The most distinctive residue at this site is a loop phenylalanine, whose ring meets side chains from both CDR1 and CDR2 of the starting nanobody. It belongs to the target, a calcium-binding protein from Cupriavidus (the sequence may cover just one domain).

Target: MAKRRIDSKREQRISMEIVVDAYTEEECAMAWYCHLEETLSFPFEARVRQTLAASPLRVSEQVCVTGLAHDQLCRFAIFVRAQHNQRDLVVPLAQLVPLRANQSTRLAVSDWHYWCDQGYSF

Starting nanobody: QVQLQESGGGLVQAGGSLRLSCAASGSIFGIYYSGWYRQAPGKQRELLASIKVGGSTYYADSVKDRFTISRDNAKNTVYLQINSLKPEDTAVYYCNSLITLEEGTPGDYWGQGTQVTVSS

Structure prediction before any mutation:
Amino acid sequence: MAKRRIDSKREQRISMEIVVDAYTEEECAMAWYCHLEETLSFPFEARVRQTLAASPLRVSEQVCVTGLAHDQLCRFAIFVRAQHNQRDLVVPLAQLVPLRANQSTRLAVSDWHYWCDQGYSF
Amino acid sequence: QVQLQESGGGLVQAGGSLRLSCAASGSIFGIYYSGWYRQAPGKQRELLASIKVGGSTYYADSVKDRFTISRDNAKNTVYLQINSLKPEDTAVYYCNSLITLEEGTPGDYWGQGTQVTVSS
Repeated sequence: MAKRRIDSKREQRISMEIVVDAYTEEECAMAWYCHLEETLSFPFEARVRQTLAASPLRVSEQVCVTGLAHDQLCRFAIFVRAQHNQRDLVVPLAQLVPLRANQSTRLAVSDWHYWCDQGYSF
Repeated sequence: QVQLQESGGGLVQAGGSLRLSCAASGSIFGIYYSGWYRQAPGKQRELLASIKVGGSTYYADSVKDRFTISRDNAKNTVYLQINSLKPEDTAVYYCNSLITLEEGTPGDYWGQGTQVTVSS
């Protein structure tokens, strides 16, 4: 499978800081979950960047991200709790881009987008 | 309520093939992920293959090149084609899906399993 453009700084950050010492898919998923739990500052506003058939959100909609979803969902993706039009939703973090979030949050989500867009798996 | 039902298991000779099906029924908005697992007696459950809503697939090294996952979104059904079966493949095969209901919250659902027995 062809990968998208390699970003050497992101690759090094992911391998050396996020999934360091993760040797199985389960360890990798936990490593991402723990990294995001430690790094994301909730709440933050986000915009939907892509439509997914299983998600009710559409591109350009805005949500307030209030926390990570339960870690049992992290076996194959990171999910977040989000509020949209007074509804509480659980949606993939990959679907969202932060607005007016602190720099650590923006970077962490950007690294997660890169992981997903490269087709890496847990 | 959502239910997952596996079918297609059975007894097969070594070198044979089976096609497993997992049909999801109920009020389903969408499916984020479907995966096939197996568990032999006294062993831990292991992930064999998965398919995500965008179509990307994963295969465990132990079954790569022998197993193929696919899905039919119109039928909310995921399939596992299992070829070149070995006695070591004998196990109960389980379907797992992460499914969004109409209220927008995904749930993690498991089928009851289908037995695959491979004789030498």

That phenylalanine is the target's Phe76, next to Arg75. The site also includes an Ala54-Ser55-Pro56 loop, strand residues Phe79 and Val90, and Glu25 in a helix. Numbering is sequential along each chain, with no antibody scheme. All structures and effects here come from a prediction model, and real binding may differ.

## Variant 1: Tyr32Ser

The binder's Tyr32, in CDR1, rests against the target's Ala54, Ser55, Phe79 and Pro92. With serine there, predicted affinity drops sharply, and the model cannot place the binder reliably. Serine is probably too small to cover this mostly nonpolar patch. The starting design stays.

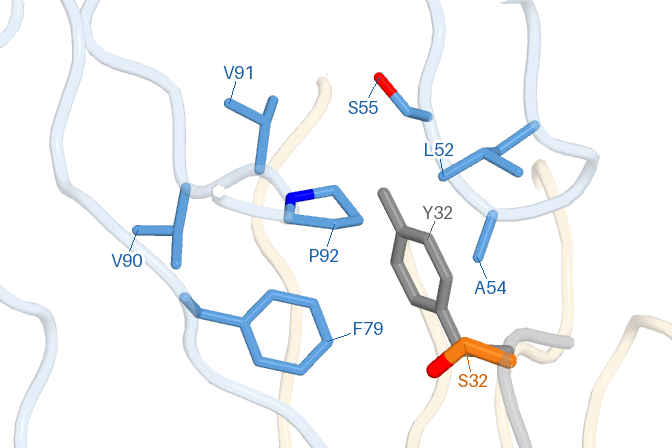
Tyr32Ser near Ala54, Ser55, Phe79 and Pro92, with the old side chain in gray, the new one in orange and target residues in blue. These views use one predicted model apiece and draw its polar contacts as dashes; the discussion ignores those that don't recur across predictions.

## Variant 2: Leu98Met and Gly104Gln

In CDR3, Leu98 contacts the target's Phe76 and Phe79, while Gly104 grazes Leu89 and Val90. Engagement likely remains steady. Met98 trades Phe76 for Leu73, and Gln104 finds no consistent partner. One flexible hydrophobic side chain may simply be standing in for another. Neither change is kept.

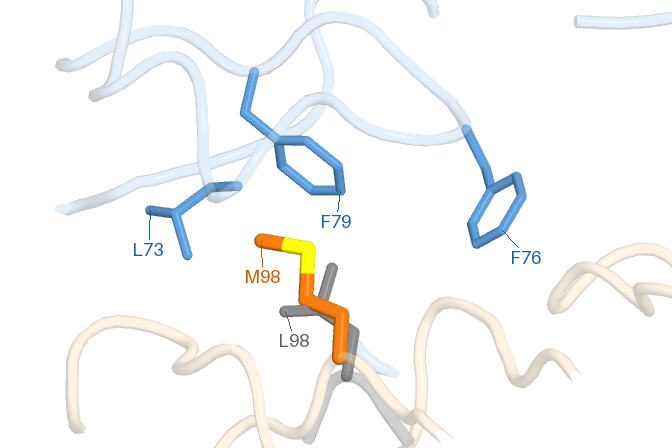
Leu98Met with the target's Leu73, Phe76 and Phe79.

## Variant 3: Phe29Tyr and Asp108Lys

Phe29 in CDR1 lies along the target's Ala54, Ser55 and Pro56, and Asp108 in CDR3 forms a salt bridge with Arg75. The predicted effect on binding is negative. Tyr29 keeps the same neighbors, but Lys108 loses the bridge, and the binder's Asn96 loses its hydrogen bond to Arg75. Reversing the charge beside an arginine is a plausible cause, though it isn't tested alone. Both changes are dropped.

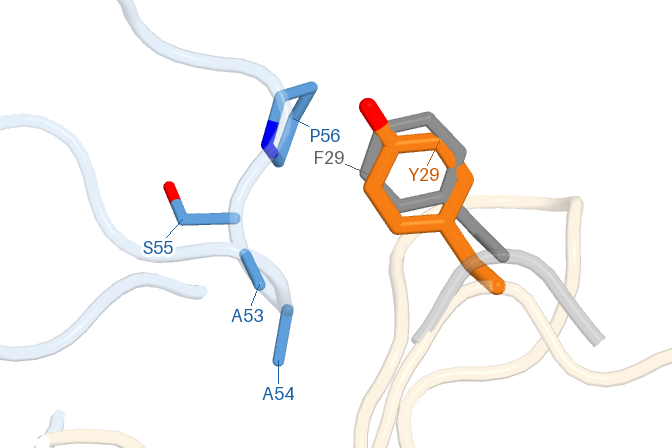
Phe29Tyr beside the target's Ala54, Ser55 and Pro56.

## Variant 4: Pro106Trp

Pro106 in CDR3 sits against the target's Phe79 and Val90. The computed verdict is greatly reduced binding, with no dependable bound structure. Tryptophan may be too bulky for the space between the loop and these strands, and proline stays.

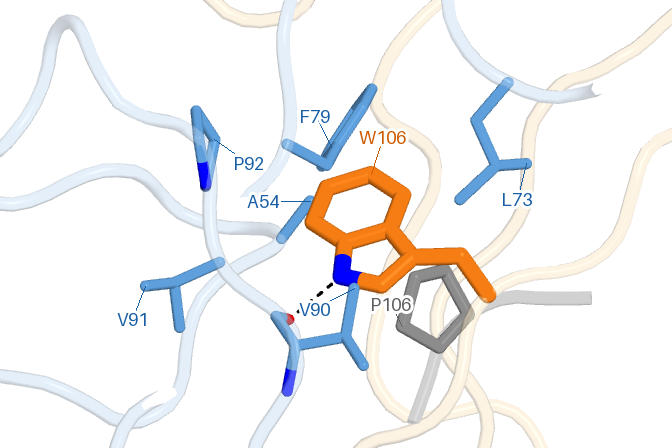
Pro106Trp near the target's Phe79, Val90 and Pro92.

## Variant 5: Tyr58Arg

Tyr58 in CDR2 touches the target's Glu25 and hydrogen-bonds to it. Predicted affinity goes up with arginine. Arg58 still lies against Glu25 and now forms a salt bridge, so pairing opposite charges is the likely benefit. Elsewhere, the binder's Tyr33 gains contact with Arg75 and its Ser50 with Phe76, while Asn96 loses its bond to Arg75. This becomes the best design so far.

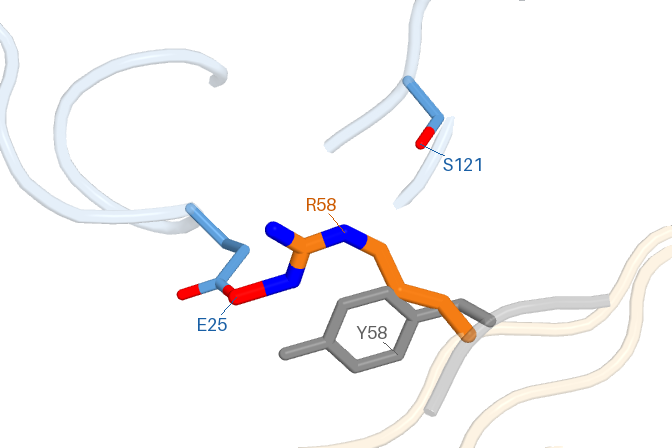
Tyr58Arg with the target's Glu25 and Ser121.

## Variant 6: Ile31Val and Tyr32Val

In CDR1, Ile31 only brushes the target's Ala54, while Tyr32 spans Ala54, Ser55, Phe79 and Pro92. Engagement is expected to fade badly. Val31 is just as peripheral, and Val32 no longer reaches Ser55 or Pro92. Given the serine result, losing the ring is the likelier problem, although the changes come together. Neither is kept.

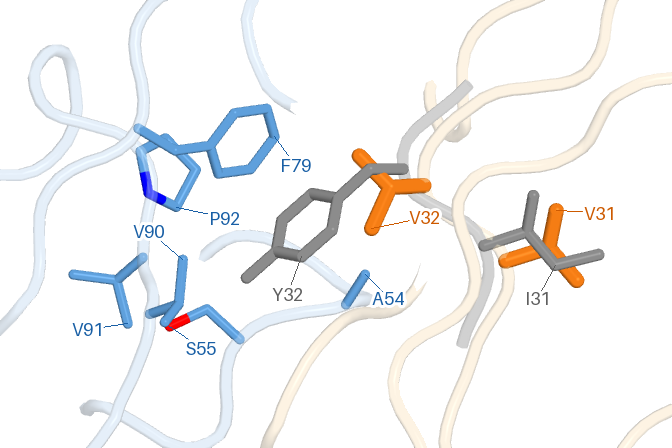
Tyr32Val and Ile31Val near the target's Ala54, Ser55, Phe79 and Pro92.

## Variant 7: Thr100Asp and Pro106Ala

In CDR3, Thr100 hydrogen-bonds to the backbone of the target's Ala54, and Pro106 touches Val90. The modelled effect is strongly negative, and the binder's position becomes uncertain. Aspartate normally cannot donate a hydrogen bond as threonine does, and alanine loosens a backbone that proline restrains, so either could matter. Both are discarded.

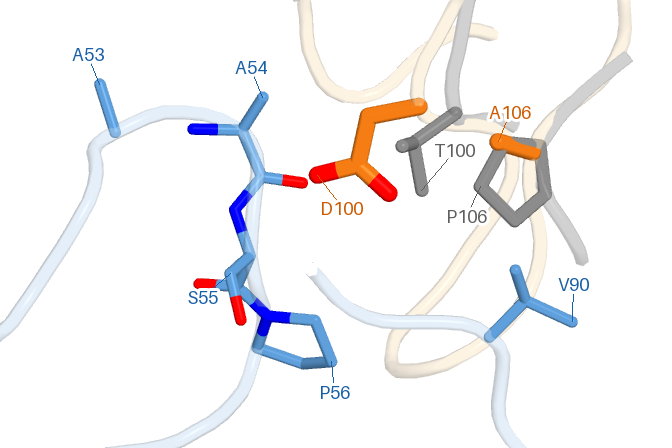
Pro106Ala and Thr100Asp laid onto the earlier design's pose, near the target's Ala54, Ser55 and Val90.

## Variant 8: Gly30Arg and Tyr33Glu

In CDR1, Gly30 just reaches the target's Ala54. Tyr33 contacts Arg75 and Phe76 and hydrogen-bonds to the Leu73 backbone. The predicted verdict is much weaker binding, without a trustworthy complex. Glutamate would give up the aromatic packing, and arginine might crowd the loop, but the two effects can't be separated. The pair is dropped.

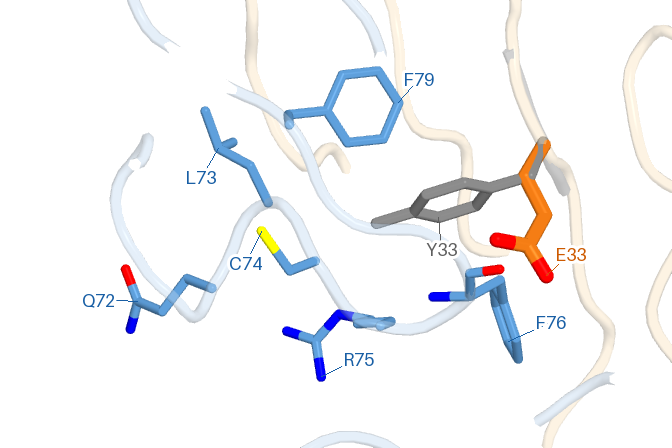
Tyr33Glu laid onto the earlier design's pose, with the target's Leu73, Arg75 and Phe76.

## Variant 9: Ser50Arg

Ser50 in CDR2 touches the target's Phe76. With arginine, computed affinity rises. Arg50 keeps that contact and hydrogen-bonds to the backbone of the target's Phe122, so its extra reach probably helps. The binder's Tyr32 also gains a hydrogen bond to the Val90 backbone and Asp108 meets Leu73, while Tyr33 loses Arg75. Arg50 joins Arg58 in the best design so far.

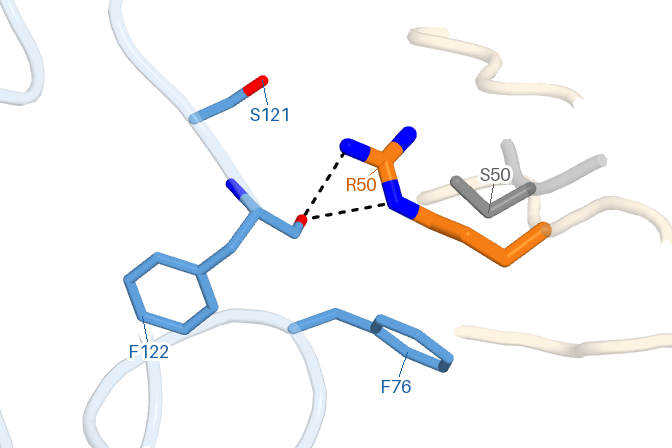
Ser50Arg with the target's Phe76, Ser121 and Phe122.

## Variant 10: Arg58Gln

The binder's Arg58 currently lies against the target's Glu25, forms a salt bridge with it and hydrogen-bonds to Ser121. With glutamine, engagement likely fades a great deal. The shorter, neutral side chain hardly reaches either partner, and the binder's Tyr32 and Tyr33 lose their hydrogen bonds to the target backbone. Arg50 picks up a bridge to Glu25, apparently without compensating. Arg58 stays.

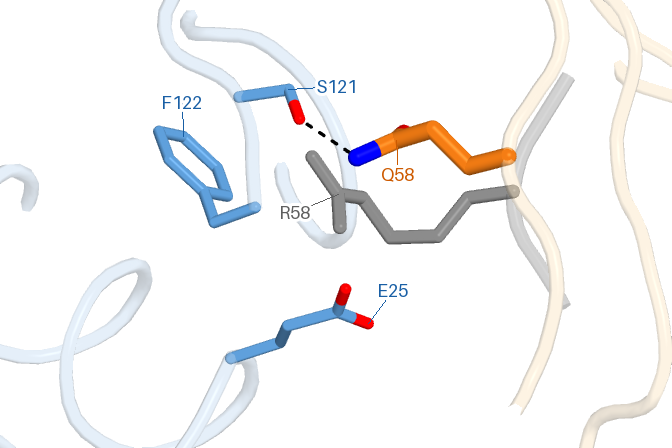
Arg58Gln with the target's Glu25, Ser121 and Phe122.

## Variant 11: Gly30Ile

Gly30 in CDR1 makes only glancing contact with the target's Ala54. The predicted effect of isoleucine is strongly negative, and no reliable pose emerges. So slight a contact doesn't explain that. The loop may need glycine's backbone freedom or lack room for a side chain, which would also fit the variant containing Gly30Arg. Glycine stays.

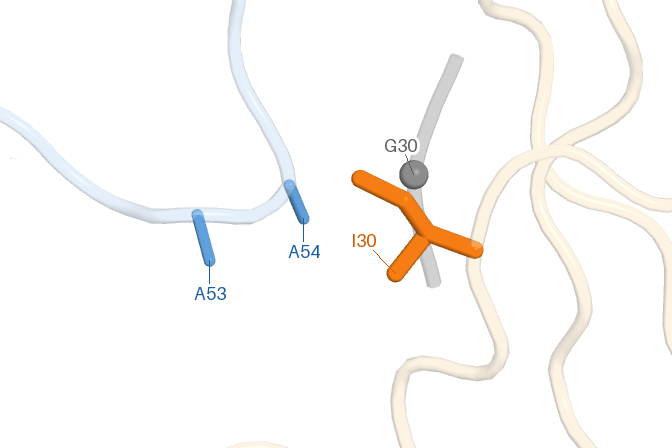
Gly30Ile beside the target's Ala53 and Ala54.

## Variant 12: Phe29Tyr and Pro106Ala

The binder's Phe29 covers the target's Ala54, Ser55 and Pro56, and its Pro106 touches Val90. The modelled verdict is improved binding. Both new residues keep those partners, Gly104 in CDR3 gains a backbone-to-backbone hydrogen bond with Val90, and Tyr33 regains Arg75. Removing proline may let CDR3 settle against the strand, but neither change can take sole credit.

Both carry forward into the best design so far. Their acceptability here also casts suspicion on their earlier companions, Asp108Lys and Thr100Asp.

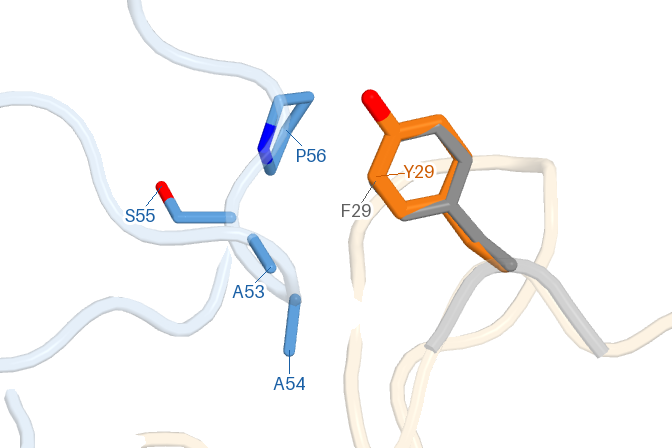
Phe29Tyr with the target's Ala53, Ala54, Ser55 and Pro56.

## Variant 13: Asp108Glu

The binder's Asp108 touches the target's Leu73 and pairs with Arg75. Predicted affinity is essentially flat with glutamate. Glu108 loses Leu73 but keeps the salt bridge, suggesting that charge matters more than exact length. Asp108 remains.

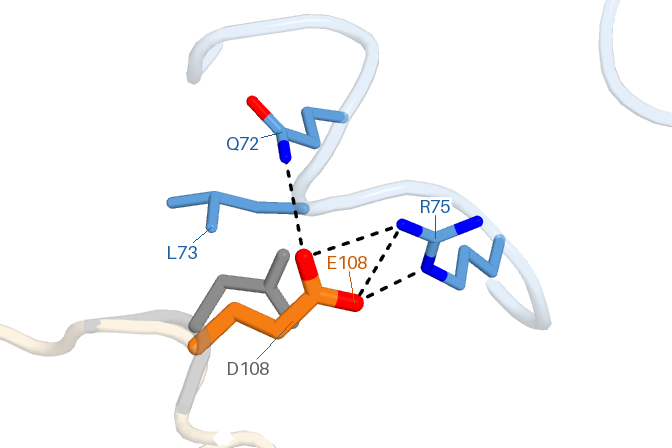
Asp108Glu with the target's Gln72, Leu73 and Arg75.

## Variant 14: Tyr29Ser and Tyr32Asp

The binder's Tyr29 lies on the target's Ala54 to Pro56 loop. Tyr32 now contacts Leu52, Ala54, Ser55, Phe79 and Pro92 and hydrogen-bonds to the Val90 backbone. Engagement is expected to weaken severely. Ser29 merely skims Ala54, Asp32 retains only Phe79, and the binder's Thr100 loses its bond to Ala54. Small polar groups seem a poor substitute for rings on this surface, and both tyrosines stay.

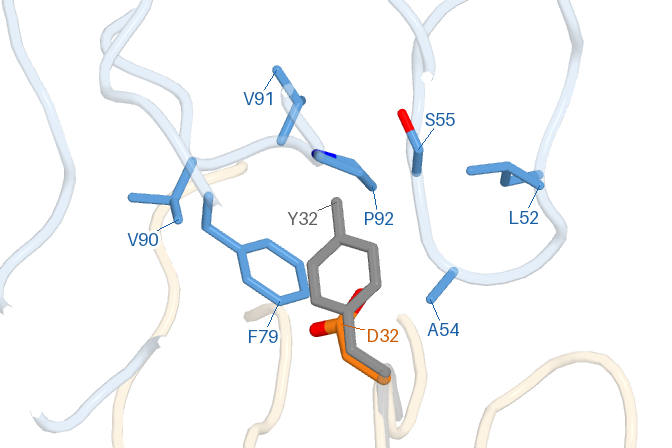
Tyr32Asp near the target's Leu52, Ala54, Phe79, Val90 and Pro92.

## Variant 15: Arg50Lys

The binder's Arg50 contacts the target's Phe76 and bonds to the Phe122 backbone. The computed effect of lysine is negative. Lys50 keeps both interactions and even adds a salt bridge to Glu25, so its own contacts don't explain the drop. The cost may be indirect, since the binder's Arg58 loses its packing against Glu25 and Tyr33 loses Arg75. Arg50 stays.

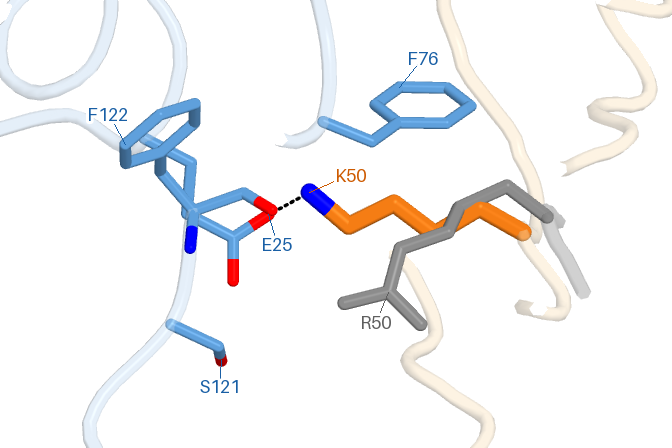
Arg50Lys with the target's Glu25, Phe76 and Phe122.

## Variant 16: Tyr32Ile and Glu103Ser

The binder's Tyr32 fills the patch between the target's Leu52 to Ser55 loop and Phe79, Val90 and Pro92. Glu103 in CDR3 lightly touches Arg87, Asp88 and Leu89. The predicted verdict is reduced binding. Ser103 gains a hydrogen bond to Arg87 involving the backbone, but Ile32 holds only Ala54 and Phe79. As with valine, a branched hydrophobic side chain appears to lack the ring's reach, though it isn't tested alone. Neither change is kept.

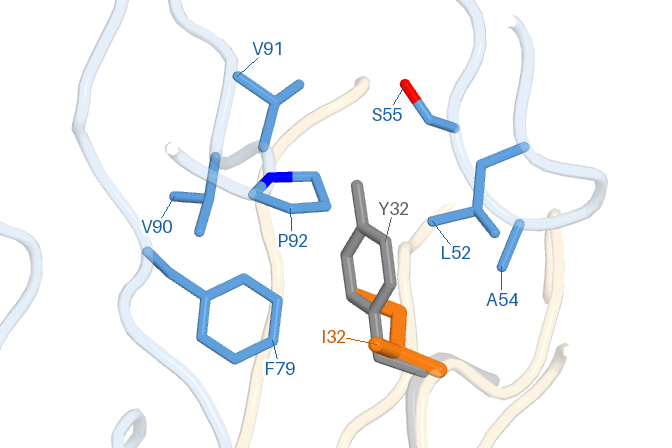
Tyr32Ile near the target's Ala54, Ser55, Phe79, Val90 and Pro92.

## Variant 17: Tyr32Phe and Arg50Ser

The binder's Tyr32 adds a bond to the target's Val90 backbone to its broad packing, and Arg50 links Phe76 with the Phe122 backbone. Predicted affinity goes down. Phe32 keeps most of the packing but loses Leu52 and the hydrogen bond, while Ser50 touches only Phe76. Undoing the earlier gain at position 50 could account for this by itself, so the value of the tyrosine hydroxyl is unresolved. Both changes are dropped.

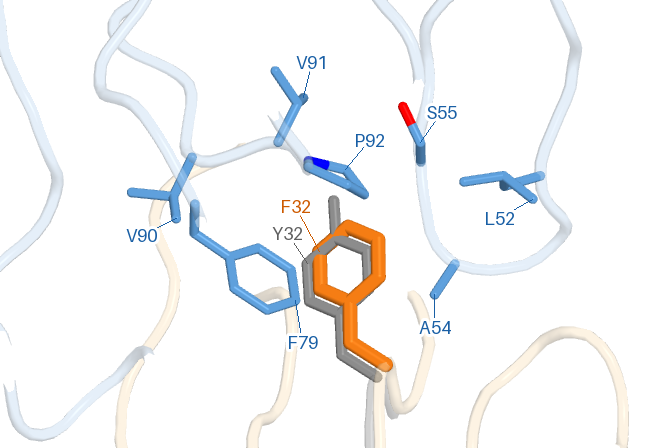
Tyr32Phe near the target's Leu52, Phe79, Val90 and Pro92.

## Variant 18: Glu102Asp

Glu102 in CDR3 makes marginal contact with the target's Arg87. Engagement likely holds steady with aspartate. Asp102 is equally marginal, as might be expected when the charge is preserved at the rim of an interface. The change isn't adopted.

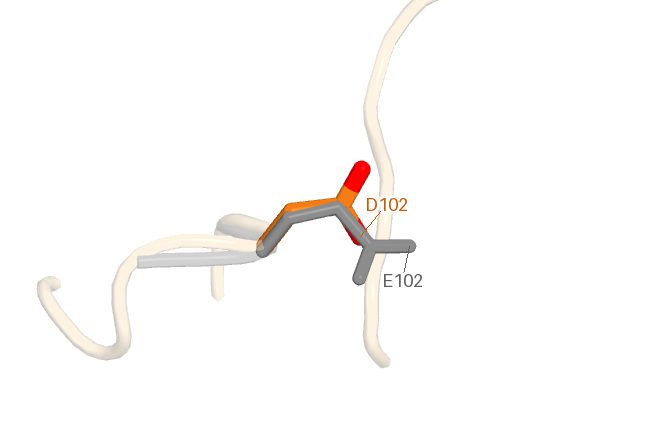
Glu102Asp, with no target residue close enough to be drawn.

## The best design overall

The best design is variant 12, carrying Phe29Tyr, Ser50Arg, Tyr58Arg and Pro106Ala. It is predicted to bind far better than the start, with a confidently modelled interface.

Final nanobody: QVQLQESGGGLVQAGGSLRLSCAASGSIYGIYYSGWYRQAPGKQRELLARIKVGGSTRYADSVKDRFTISRDNAKNTVYLQINSLKPEDTAVYYCNSLITLEEGTAGDYWGQGTQVTVSS

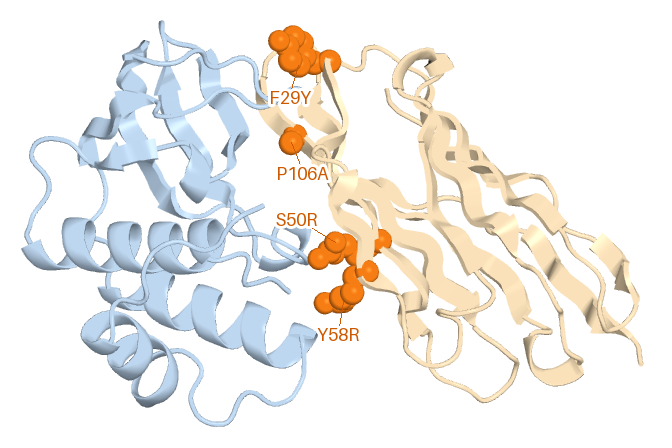
The whole final complex, with the target in pale blue, the binder in pale orange and side chains that differ from the start as orange spheres.

## What this target wants

The predictions favor aromatic side chains in CDR1. The clearest case is Tyr32, wedged between the target's Ala54 loop, Phe79 and Pro92, where every variant with a non-aromatic replacement fares worse. An aromatic at position 29 covers the target's Ala54 to Pro56, and Tyr33 joins the binder's Leu47, Arg50 and Lys52 around Phe76. Position 30 is best left as glycine.

In CDR2, they favor arginine at both 50 and 58, facing the target's Phe76, Glu25 and Phe122. Charge alone doesn't seem sufficient, because lysine at 50 does less well. In the final model, Arg58 lies against Glu25 without the earlier salt bridge, and both arginines bond to the Phe122 backbone.

In CDR3, they favor an acid at 108 for the target's Arg75, a hydrophobic residue at 98 against Phe79, threonine at 100 for the Ala54 backbone, and a compact residue at 106 against Val90.

The changes to avoid on this evidence are shrinking position 32, adding bulk at 30 or 106, and putting glutamine at 58. Lysine at 108 and acids at 33 or 100 also look unfavorable, though each appears only alongside another change.